# Side-chain swaps in a minibinder against YabP

This site on the Bacillota sporulation protein YabP poses a mixed chemical problem. A binder has to satisfy exposed backbone groups along a strand, cover the oily face of a helix, and accommodate the charged side chains around both.

Target sequence: MAPDRPDESLRRRHEVHLIHRQHLQVTGVAQVESFDEKQIAVRTEMGGLLIAGHGLHISELNVETGILQVTGEVDQLHYLGEGSGQKGRSVLRRLFR

Starting 83-residue minibinder: SNFYLKYVFGEEMLEEVVEDLENEDEEELEELDFDKLSKSTLEFLEGLIIQGEEYAIKKGVYSDKVRRSSKIYYEQIEKALNQ

Predicted structure:
Amino acid sequence: MAPDRPDESLRRRHEVHLIHRQHLQVTGVAQVESFDEKQIAVRTEMGGLLIAGHGLHISELNVETGILQVTGEVDQLHYLGEGSGQKGRSVLRRLFR
Amino acid sequence: SNFYLKYVFGEEMLEEVVEDLENEDEEELEELDFDKLSKSTLEFLEGLIIQGEEYAIKKGVYSDKVRRSSKIYYEQIEKALNQ
Repeated sequence: MAPDRPDESLRRRHEVHLIHRQHLQVTGVAQVESFDEKQIAVRTEMGGLLIAGHGLHISELNVETGILQVTGEVDQLHYLGEGSGQKGRSVLRRLFR
Repeated sequence: SNFYLKYVFGEEMLEEVVEDLENEDEEELEELDFDKLSKSTLEFLEGLIIQGEEYAIKKGVYSDKVRRSSKIYYEQIEKALNQ
């Protein structure tokens, strides 16, 4: 028998809450894979999510609770198919592009 | 400690941060323009370095190179935050 108890208390469901295209909360976040002022790539419980916009900043990230908060102007939200997503650059240096 | 951390990173990312610190080109790092980064980005970066160092110490991979690279990051971040 498959488990009948979803593990919701230990891991948030994936939700996206966008207010005025300027305040974005994403739940069910497993990892932030890349980030800069124009794009934030996120691995979620429901797959990869690309957040595209202008002046994007991560205002909160907690992978233990699965919460990501982003401020800025949000232009697009794209769920990615299975892409290899090569990490060609160091995580730290991506902030400088 | 009285620290309140705004960012909590996972171990996979912290392992990558430590690898980055180990492989930093210190001269190039000194030349980066930290003043172009927003306050929130500087705080995010600082969180990565703090938690990366803690992870490296926990795992016994806290090399002199990691220490030196981290120090450069801290100094540049603090300078930029005070502008």

All structures and effects described here come from computation, not from experiment.

At the start, the binder's loop from Lys6 to Phe9 lies along target residues Ile58 to Glu64, while its helices and connecting loops surround target Leu92, Leu95 and Phe96. Each step applies its swaps to the best design so far and is judged against that design.

Step 1. The binder swaps are lysine 6 to leucine, valine 8 to leucine and threonine 41 to arginine. Lys6 rests on target Ser59, Val8 pairs its backbone with target Leu61 and Val63, and Thr41 touches target Leu95. For binding to the target, the set is predicted to be detrimental, and it is dropped. The variant cannot be placed reliably, and no single swap can be blamed.

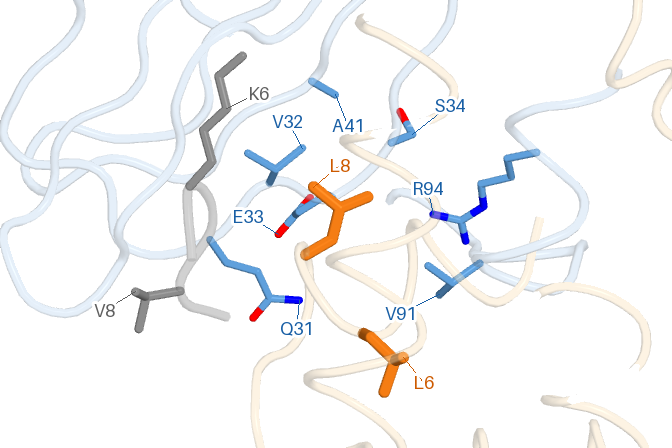
Valine 8 to leucine and lysine 6 to leucine, overlaid on the earlier pose, with old side chains gray, new ones orange and target residues, including Gln31, Val32 and Val91, blue. Only one of the repeated predictions is pictured each time, with dashes for its possible hydrogen bonds; some don't hold up in repeat predictions, and the text doesn't count them.

Step 2. This step combines valine 8 to threonine, aspartate 20 to valine and phenylalanine 44 to valine. Val8 lies along the target strand, Asp20 in helix 1 hydrogen-bonds to the backbone of target Val91 and Leu92, and Phe44 in helix 3 meets target Phe35, Ile58 and Leu95. The prediction flags a possible affinity loss, so the starting design stays. No dependable complex emerges. Losing the carboxylate or the aromatic ring could each be costly.

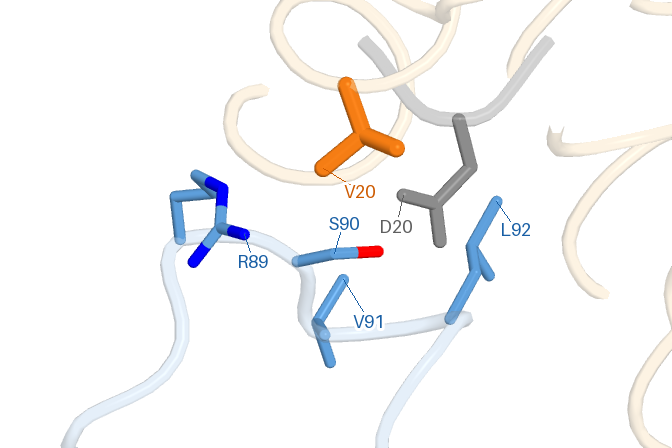
Aspartate 20 to valine, beside target Arg89, Ser90, Val91 and Leu92.

Step 3. The swap is glycine 10 to tryptophan, at a loop position that only grazes target Val63. The model suggests that this leaves affinity lower than before, and it is discarded. The new contacts are uncertain, but the turn into helix 1 may need glycine's flexibility or lack room for an indole ring.

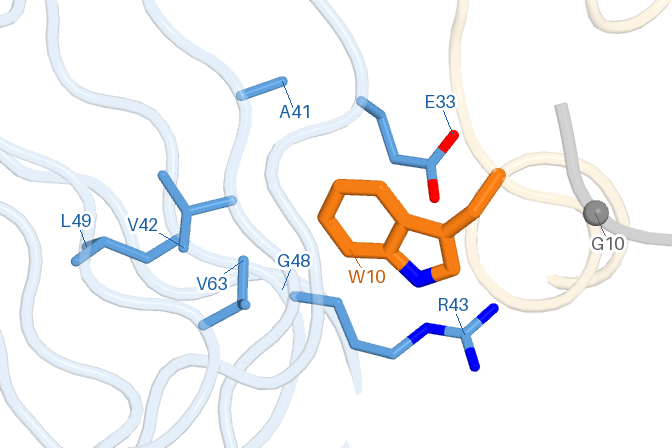
Glycine 10 to tryptophan, with target residues including Glu33, Arg43 and Val63.

Step 4. Aspartate 33 to tryptophan alters a loop residue at the edge of contact with target Phe96. According to the prediction, the binder is about as good at holding the target as before, and the swap is not kept. Trp33 also only brushes Phe96, so its large nonpolar surface probably goes unused.

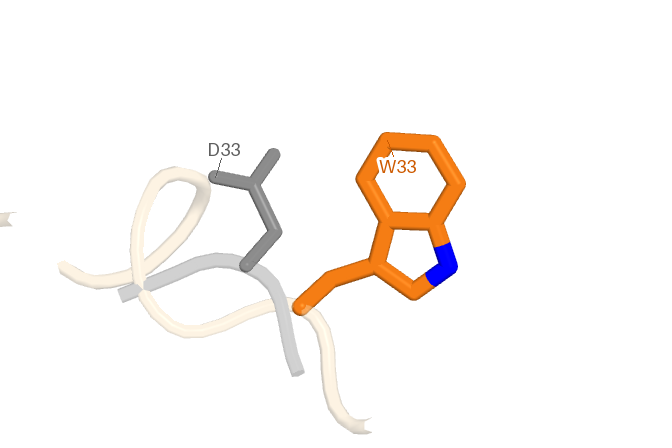
Aspartate 33 to tryptophan, with no target residue near enough to be drawn.

Step 5. Three loop positions change: tyrosine 7 to asparagine, glutamate 24 to histidine and leucine 37 to isoleucine. Tyr7 lies against target Ile58 and Glu60 and hydrogen-bonds to the Ile58 backbone, Glu24 forms a salt bridge with target Arg93, and Leu37 touches target Phe96. In the modelled complex this is an affinity-reducing change, and it is rejected. With no trustworthy placement, lost aromatic packing, lost charge and altered shape all remain possible causes.

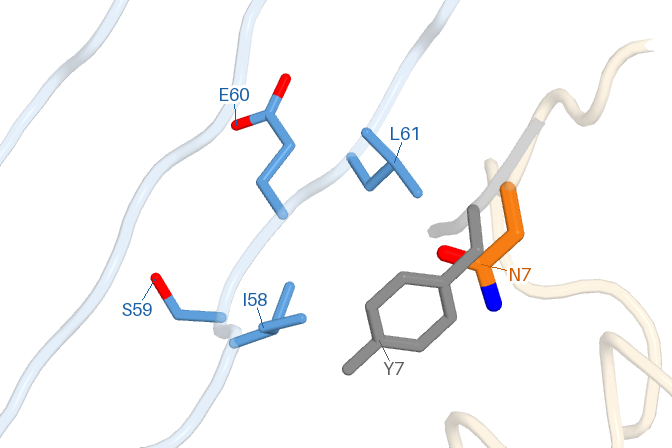
Tyrosine 7 to asparagine, overlaid on the earlier pose beside target Ile58 to Leu61.

Step 6. Leucine 45 to alanine shortens a helix 3 side chain that meets target Leu95 and Phe96. Predicted engagement of the target persists almost unchanged, and leucine is retained. Ala45 scarcely reaches Leu95, and binder Phe44 loses its contact there, but binder Lys36 now leans on Phe96. That new packing may offset the loss.

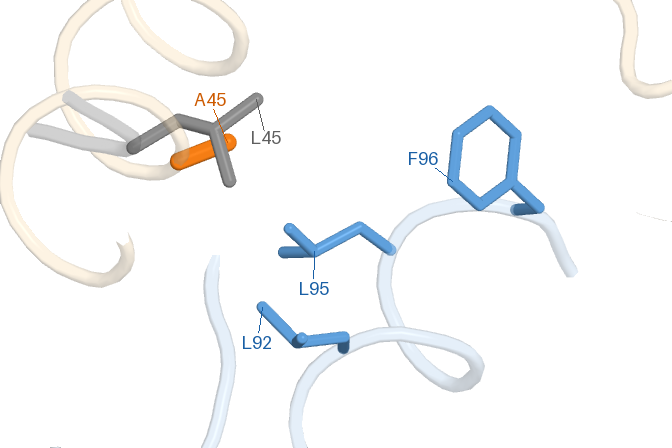
Leucine 45 to alanine, with target Leu92, Leu95 and Phe96.

Step 7. The swaps are tyrosine 7 to arginine, glutamate 12 to tyrosine and leucine 37 to phenylalanine. Tyr7 sits on target Ile58, Glu12 in helix 1 pairs with target Arg43, and Leu37 contacts target Phe96. The computed effect on binding is detrimental, so none is adopted. The binding geometry is unresolved. Tyrosine cannot replace the charge facing Arg43, although the other swaps may matter as much.

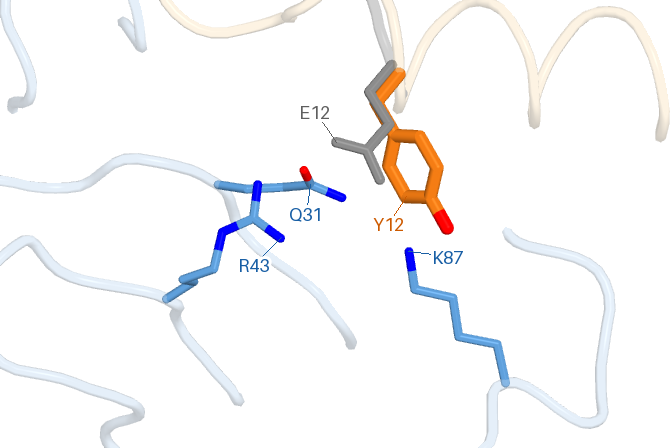
Glutamate 12 to tyrosine, overlaid on the earlier pose near target Gln31, Arg43 and Lys87.

Step 8. Methionine 13 to glutamine changes a helix 1 residue that rests against target Val32. The prediction flags a possible affinity gain, and this variant becomes the best design so far. Gln13 hydrogen-bonds to the Val32 backbone and touches target Gln31 and Val91, while binder Leu45 gains contact with target Leu92. The likely reason is that glutamine keeps much of methionine's reach and adds an amide able to satisfy a backbone polar group.

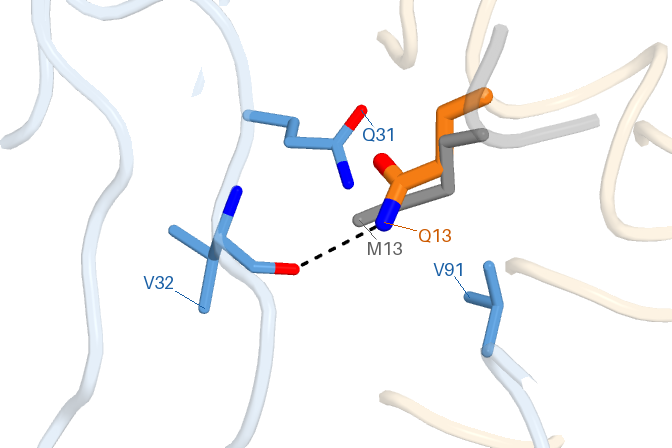
Methionine 13 to glutamine, with target Gln31, Val32 and Val91.

Step 9. Leucine 37 to lysine places a charge at the loop position touching target Phe96. The model suggests that affinity stays about where it was, and Leu37 remains. Lys37 still lies against Phe96, probably through its flexible hydrocarbon stem. Hydrogen bonds appear from binder Glu16 to target Gln31 and from binder Ser38 to target Glu37. These may balance the packing that binder Gln13, Leu32 and Thr41 lose with target Val91, Arg93 and Leu95, respectively.

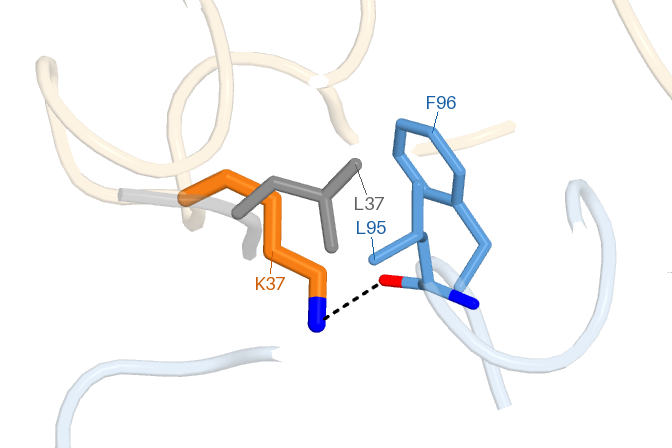
Leucine 37 to lysine, next to target Leu95 and Phe96.

Step 10. This step joins lysine 6 to leucine with aspartate 25 to glutamate and leucine 48 to isoleucine. In the best design so far, Lys6 touches target Ser59 and hydrogen-bonds to the target backbone at Ile58 and Leu61. Asp25 skims target Arg93, and Leu48 in helix 3 meets target Leu92. According to the prediction, the binder becomes far worse at holding the target, and the set is dropped. No reliable structure shows why, though both the strand-pairing loop and the packing around Leu92 could be disturbed.

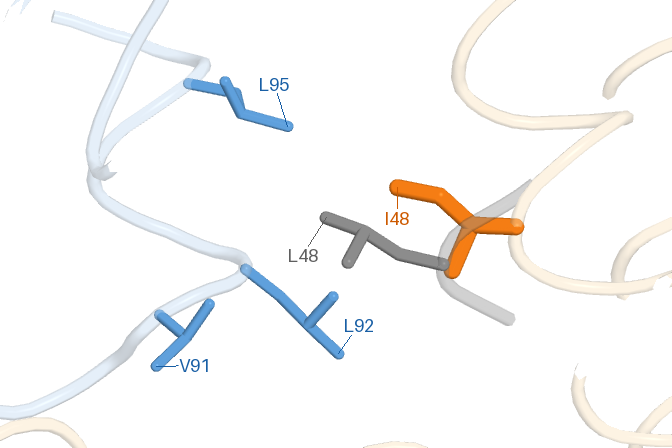
Leucine 48 to isoleucine, overlaid on the earlier pose with target Val91, Leu92 and Leu95.

Step 11. The swaps are aspartate 25 to tyrosine, phenylalanine 34 to tyrosine and leucine 37 to valine, all in loops. Asp25 hardly reaches target Arg93, whereas Phe34 and Leu37 both cover target Phe96. The variant is predicted to be strongly affinity-reducing and is not carried forward. Its contacts cannot be assigned, but an added hydroxyl and a shorter, branched side chain may fit poorly around Phe96.

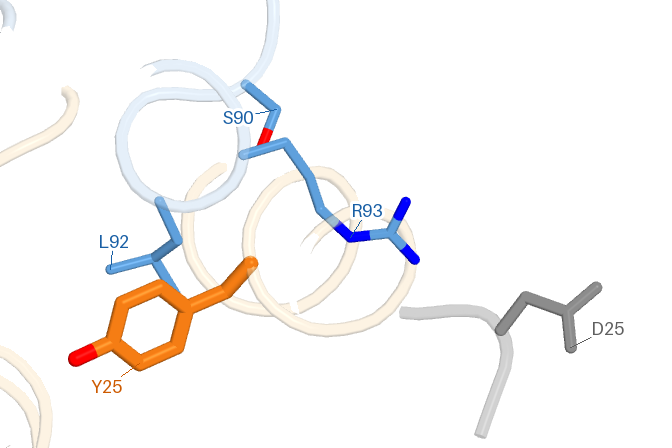
Aspartate 25 to tyrosine, overlaid on the earlier pose near target Ser90, Leu92 and Arg93.

Step 12. Valine 8 to isoleucine comes with aspartate 20 to glutamate and glutamate 28 to histidine. Val8 pairs with the target strand, Asp20 hydrogen-bonds to target Ser90 and the backbone just beyond it, and Glu28 in helix 2 forms a salt bridge with target Arg93. Predicted engagement wanes sharply, and the swaps are discarded. No credible arrangement is found. An extra methylene could misplace the carboxylate at position 20, and histidine lacks the negative charge that suits Arg93, but neither effect is isolated.

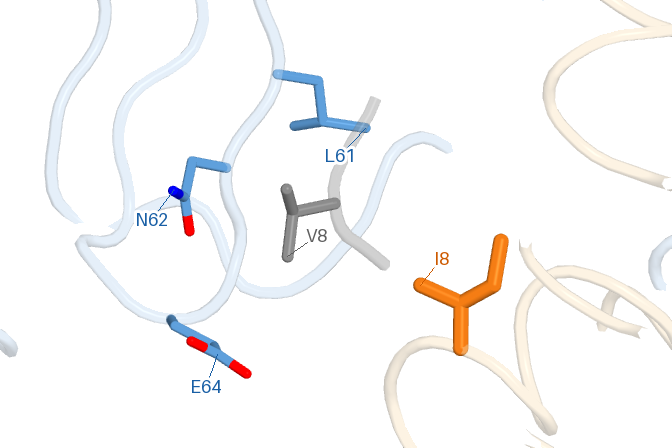
Valine 8 to isoleucine, overlaid on the earlier pose beside target Leu61, Asn62 and Glu64.

Step 13. The swaps are valine 8 to asparagine, glutamine 13 to methionine and threonine 41 to serine. Besides its backbone pairing, Val8 touches target Asn62 and Glu64. Gln13 bonds to the backbone of target Val32, and Thr41 bonds to that of target Phe35 while touching target Leu95. For binding, the combination is predicted to be detrimental, and it is rejected. Asn8 keeps the pairing but loses Glu64, Met13 touches only target Gln31, and Ser41 merely grazes Leu95. The missing hydrogen bond at position 13 probably contributes, in agreement with step 8.

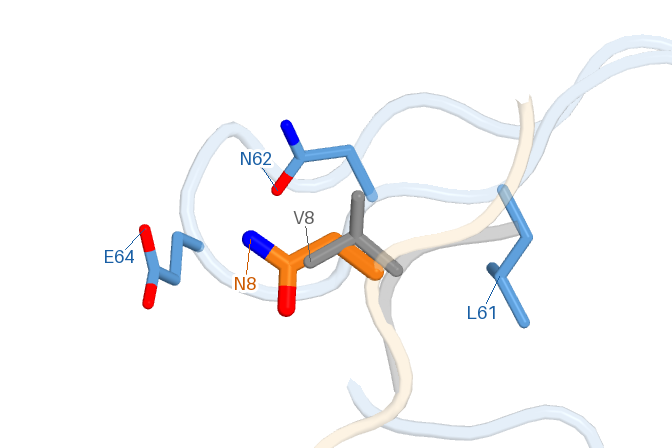
Valine 8 to asparagine, with target Leu61, Asn62 and Glu64.

Step 14. Leucine 37 to isoleucine is now made alone, at the loop contact with target Phe96. The prediction flags a possible large loss of affinity, and leucine stays. The variant has no dependable pose, so contacts cannot explain the result. Since lysine is tolerated here, the loop may object to branching next to the backbone, a feature shared by the valine of step 11.

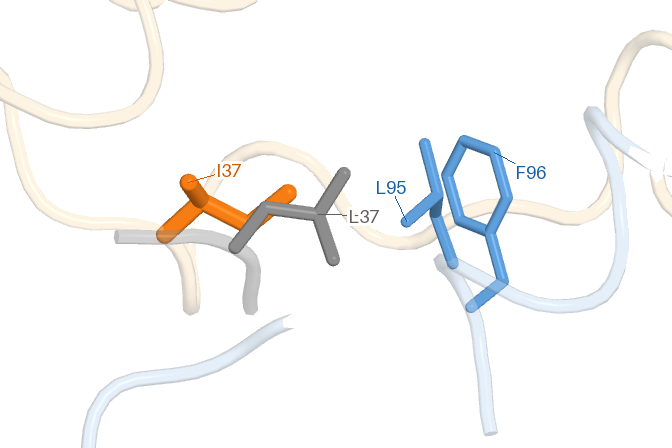
Leucine 37 to isoleucine, overlaid on the earlier pose with target Leu95 and Phe96.

Step 15. This step makes lysine 6 to histidine, leucine 21 to glutamine and leucine 45 to aspartate swaps. Lys6 lies along the target strand, Leu21 in helix 1 touches target Leu92, and Leu45 meets target Leu92, Leu95 and Phe96. The model suggests that affinity ends up far lower than before, and nothing is kept. Placement is uncertain. Alanine is tolerated at position 45, so burying charged or polar groups against the oily helix is a likelier cause than lost bulk there.

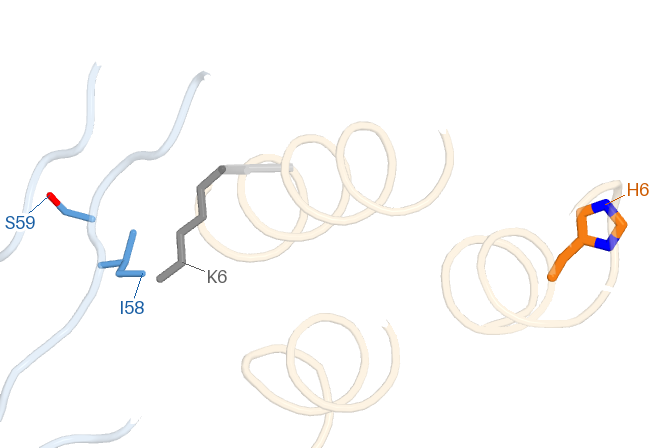
Lysine 6 to histidine, overlaid on the earlier pose beside target Ile58 and Ser59.

Step 16. Tyrosine 7 to lysine replaces a loop ring that lies against target Ile58. According to the prediction, this makes the binder worse at holding the target, and Tyr7 is retained. The new contacts are unresolved, but a flat aromatic surface plausibly covers Ile58 better than a flexible, charged chain. The sets containing asparagine or arginine here fit that reading.

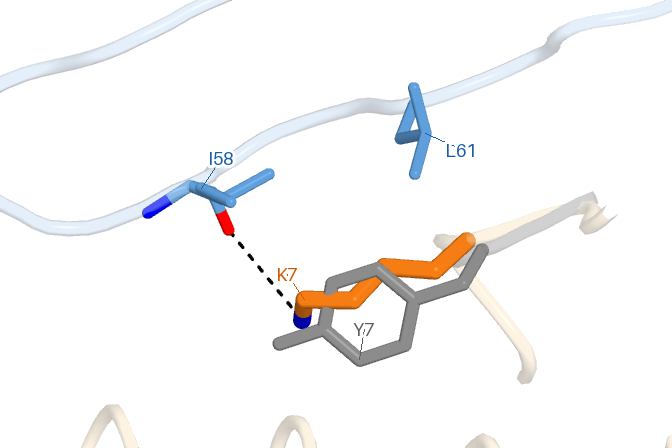
Tyrosine 7 to lysine, with target Ile58 and Leu61.

Step 17. The swaps are lysine 6 to arginine, glutamate 24 to methionine and threonine 41 to arginine. Lys6 contacts target Ile58, Ser59 and Leu61, Glu24 pairs with target Arg93, and Thr41 in helix 3 contacts target Phe35 and Leu95. In the modelled complex this is an affinity-enhancing change, and all three swaps enter the best design so far. Arg41 lies along target Phe35, Asp36 and Glu37, forms a salt bridge with Glu37 and hydrogen-bonds to the Leu95 backbone. Binder Ser38 also bonds to Glu37. Meanwhile Arg6 loses the bond to Ile58, Met24 gives up the salt bridge, and binder Leu45 leaves target Leu92. Arginine's reach to the acidic patch is the likeliest benefit, though it is not isolated, and the same swap does not rescue the set in step 1.

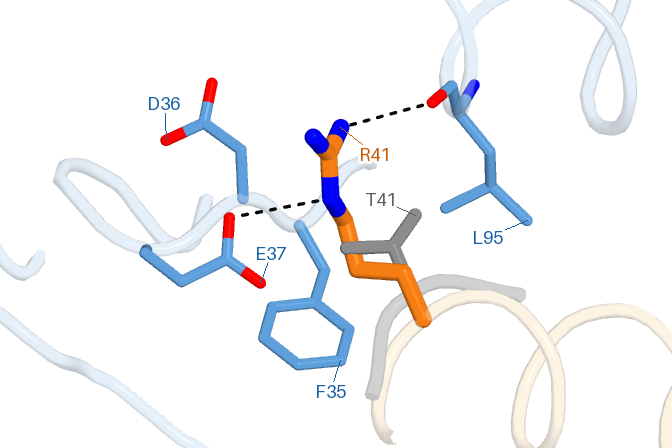
Threonine 41 to arginine, with target Phe35, Asp36, Glu37 and Leu95.

Step 18. Leucine 21 to isoleucine is combined with arginine 67 to lysine and tyrosine 73 to phenylalanine, the latter two in helix 4. Leu21 and Tyr73 both touch target Leu92, and Arg67 has no lasting target contact. Predicted engagement intensifies, and the swaps are kept. Ile21 and Phe73 still meet Leu92, and Lys67 makes no steady contact. Binder Arg41 gains packing against target Leu95, while binder Asp20 and Leu48 cease to pack against Leu92. A reshaped, less polar pocket for Leu92 may help, but the contacts do not clearly explain the gain.

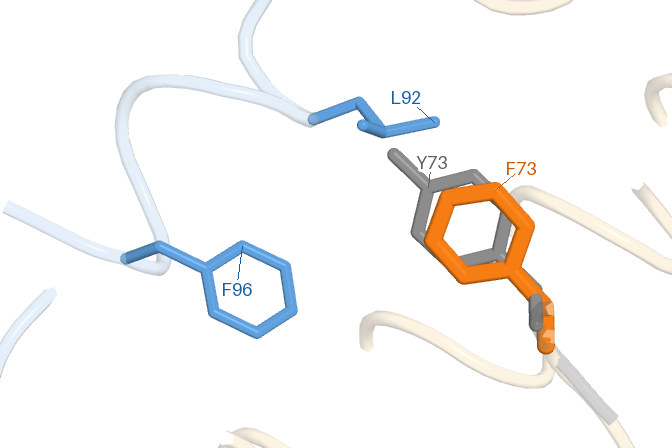
Tyrosine 73 to phenylalanine, with target Leu92 and Phe96.

The design from step 18 is the best overall, with a confidently modelled interface and far better predicted binding than the start. It carries Arg6, Gln13, Ile21, Met24, Arg41, Lys67 and Phe73.

Final sequence: SNFYLRYVFGEEQLEEVVEDIENMDEEELEELDFDKLSKSRLEFLEGLIIQGEEYAIKKGVYSDKVKRSSKIFYEQIEKALNQ

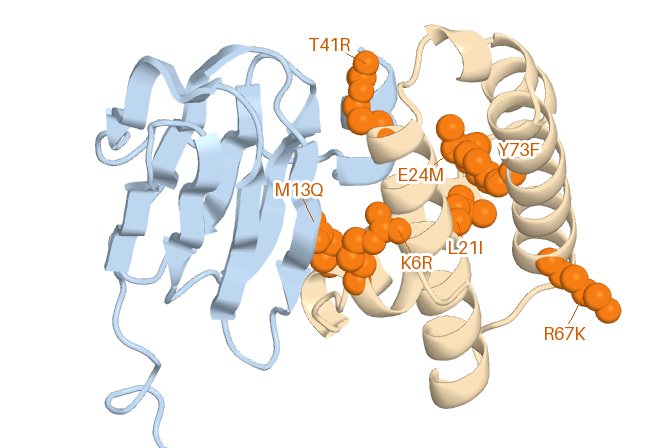
The whole final complex, with the target pale blue, the binder pale orange and side chains that differ from the start as orange spheres.

Along the target strand, the predictions favor a binder loop that pairs its backbone with target Leu61 and Val63 through positions 6 and 8. The favored loop has a long basic residue at 6, tyrosine at 7, valine at 8 and glycine at 10, although 6 and 8 are tested only alongside other swaps. Around the target helix, they favor nonpolar cover: binder Val17, Ile21 and Phe73 on target Leu92, binder Leu32, Phe34 and Leu37 on target Phe96, and binder Phe44 spanning the target's strands and Leu95.

Polar side chains are favored where they have a specific partner. Binder Gln13 reaches the backbone of target Val32, binder Arg41 meets target Glu37, binder Glu12 faces target Arg43, and binder Asp20 and Glu28 face target Arg93. The predictions argue against tryptophan at binder position 10, lysine at 7, branching near the backbone at 37 and, less certainly, polar or charged groups at 21 and 45. Added bulk at the peripheral position 33 brings no predicted benefit.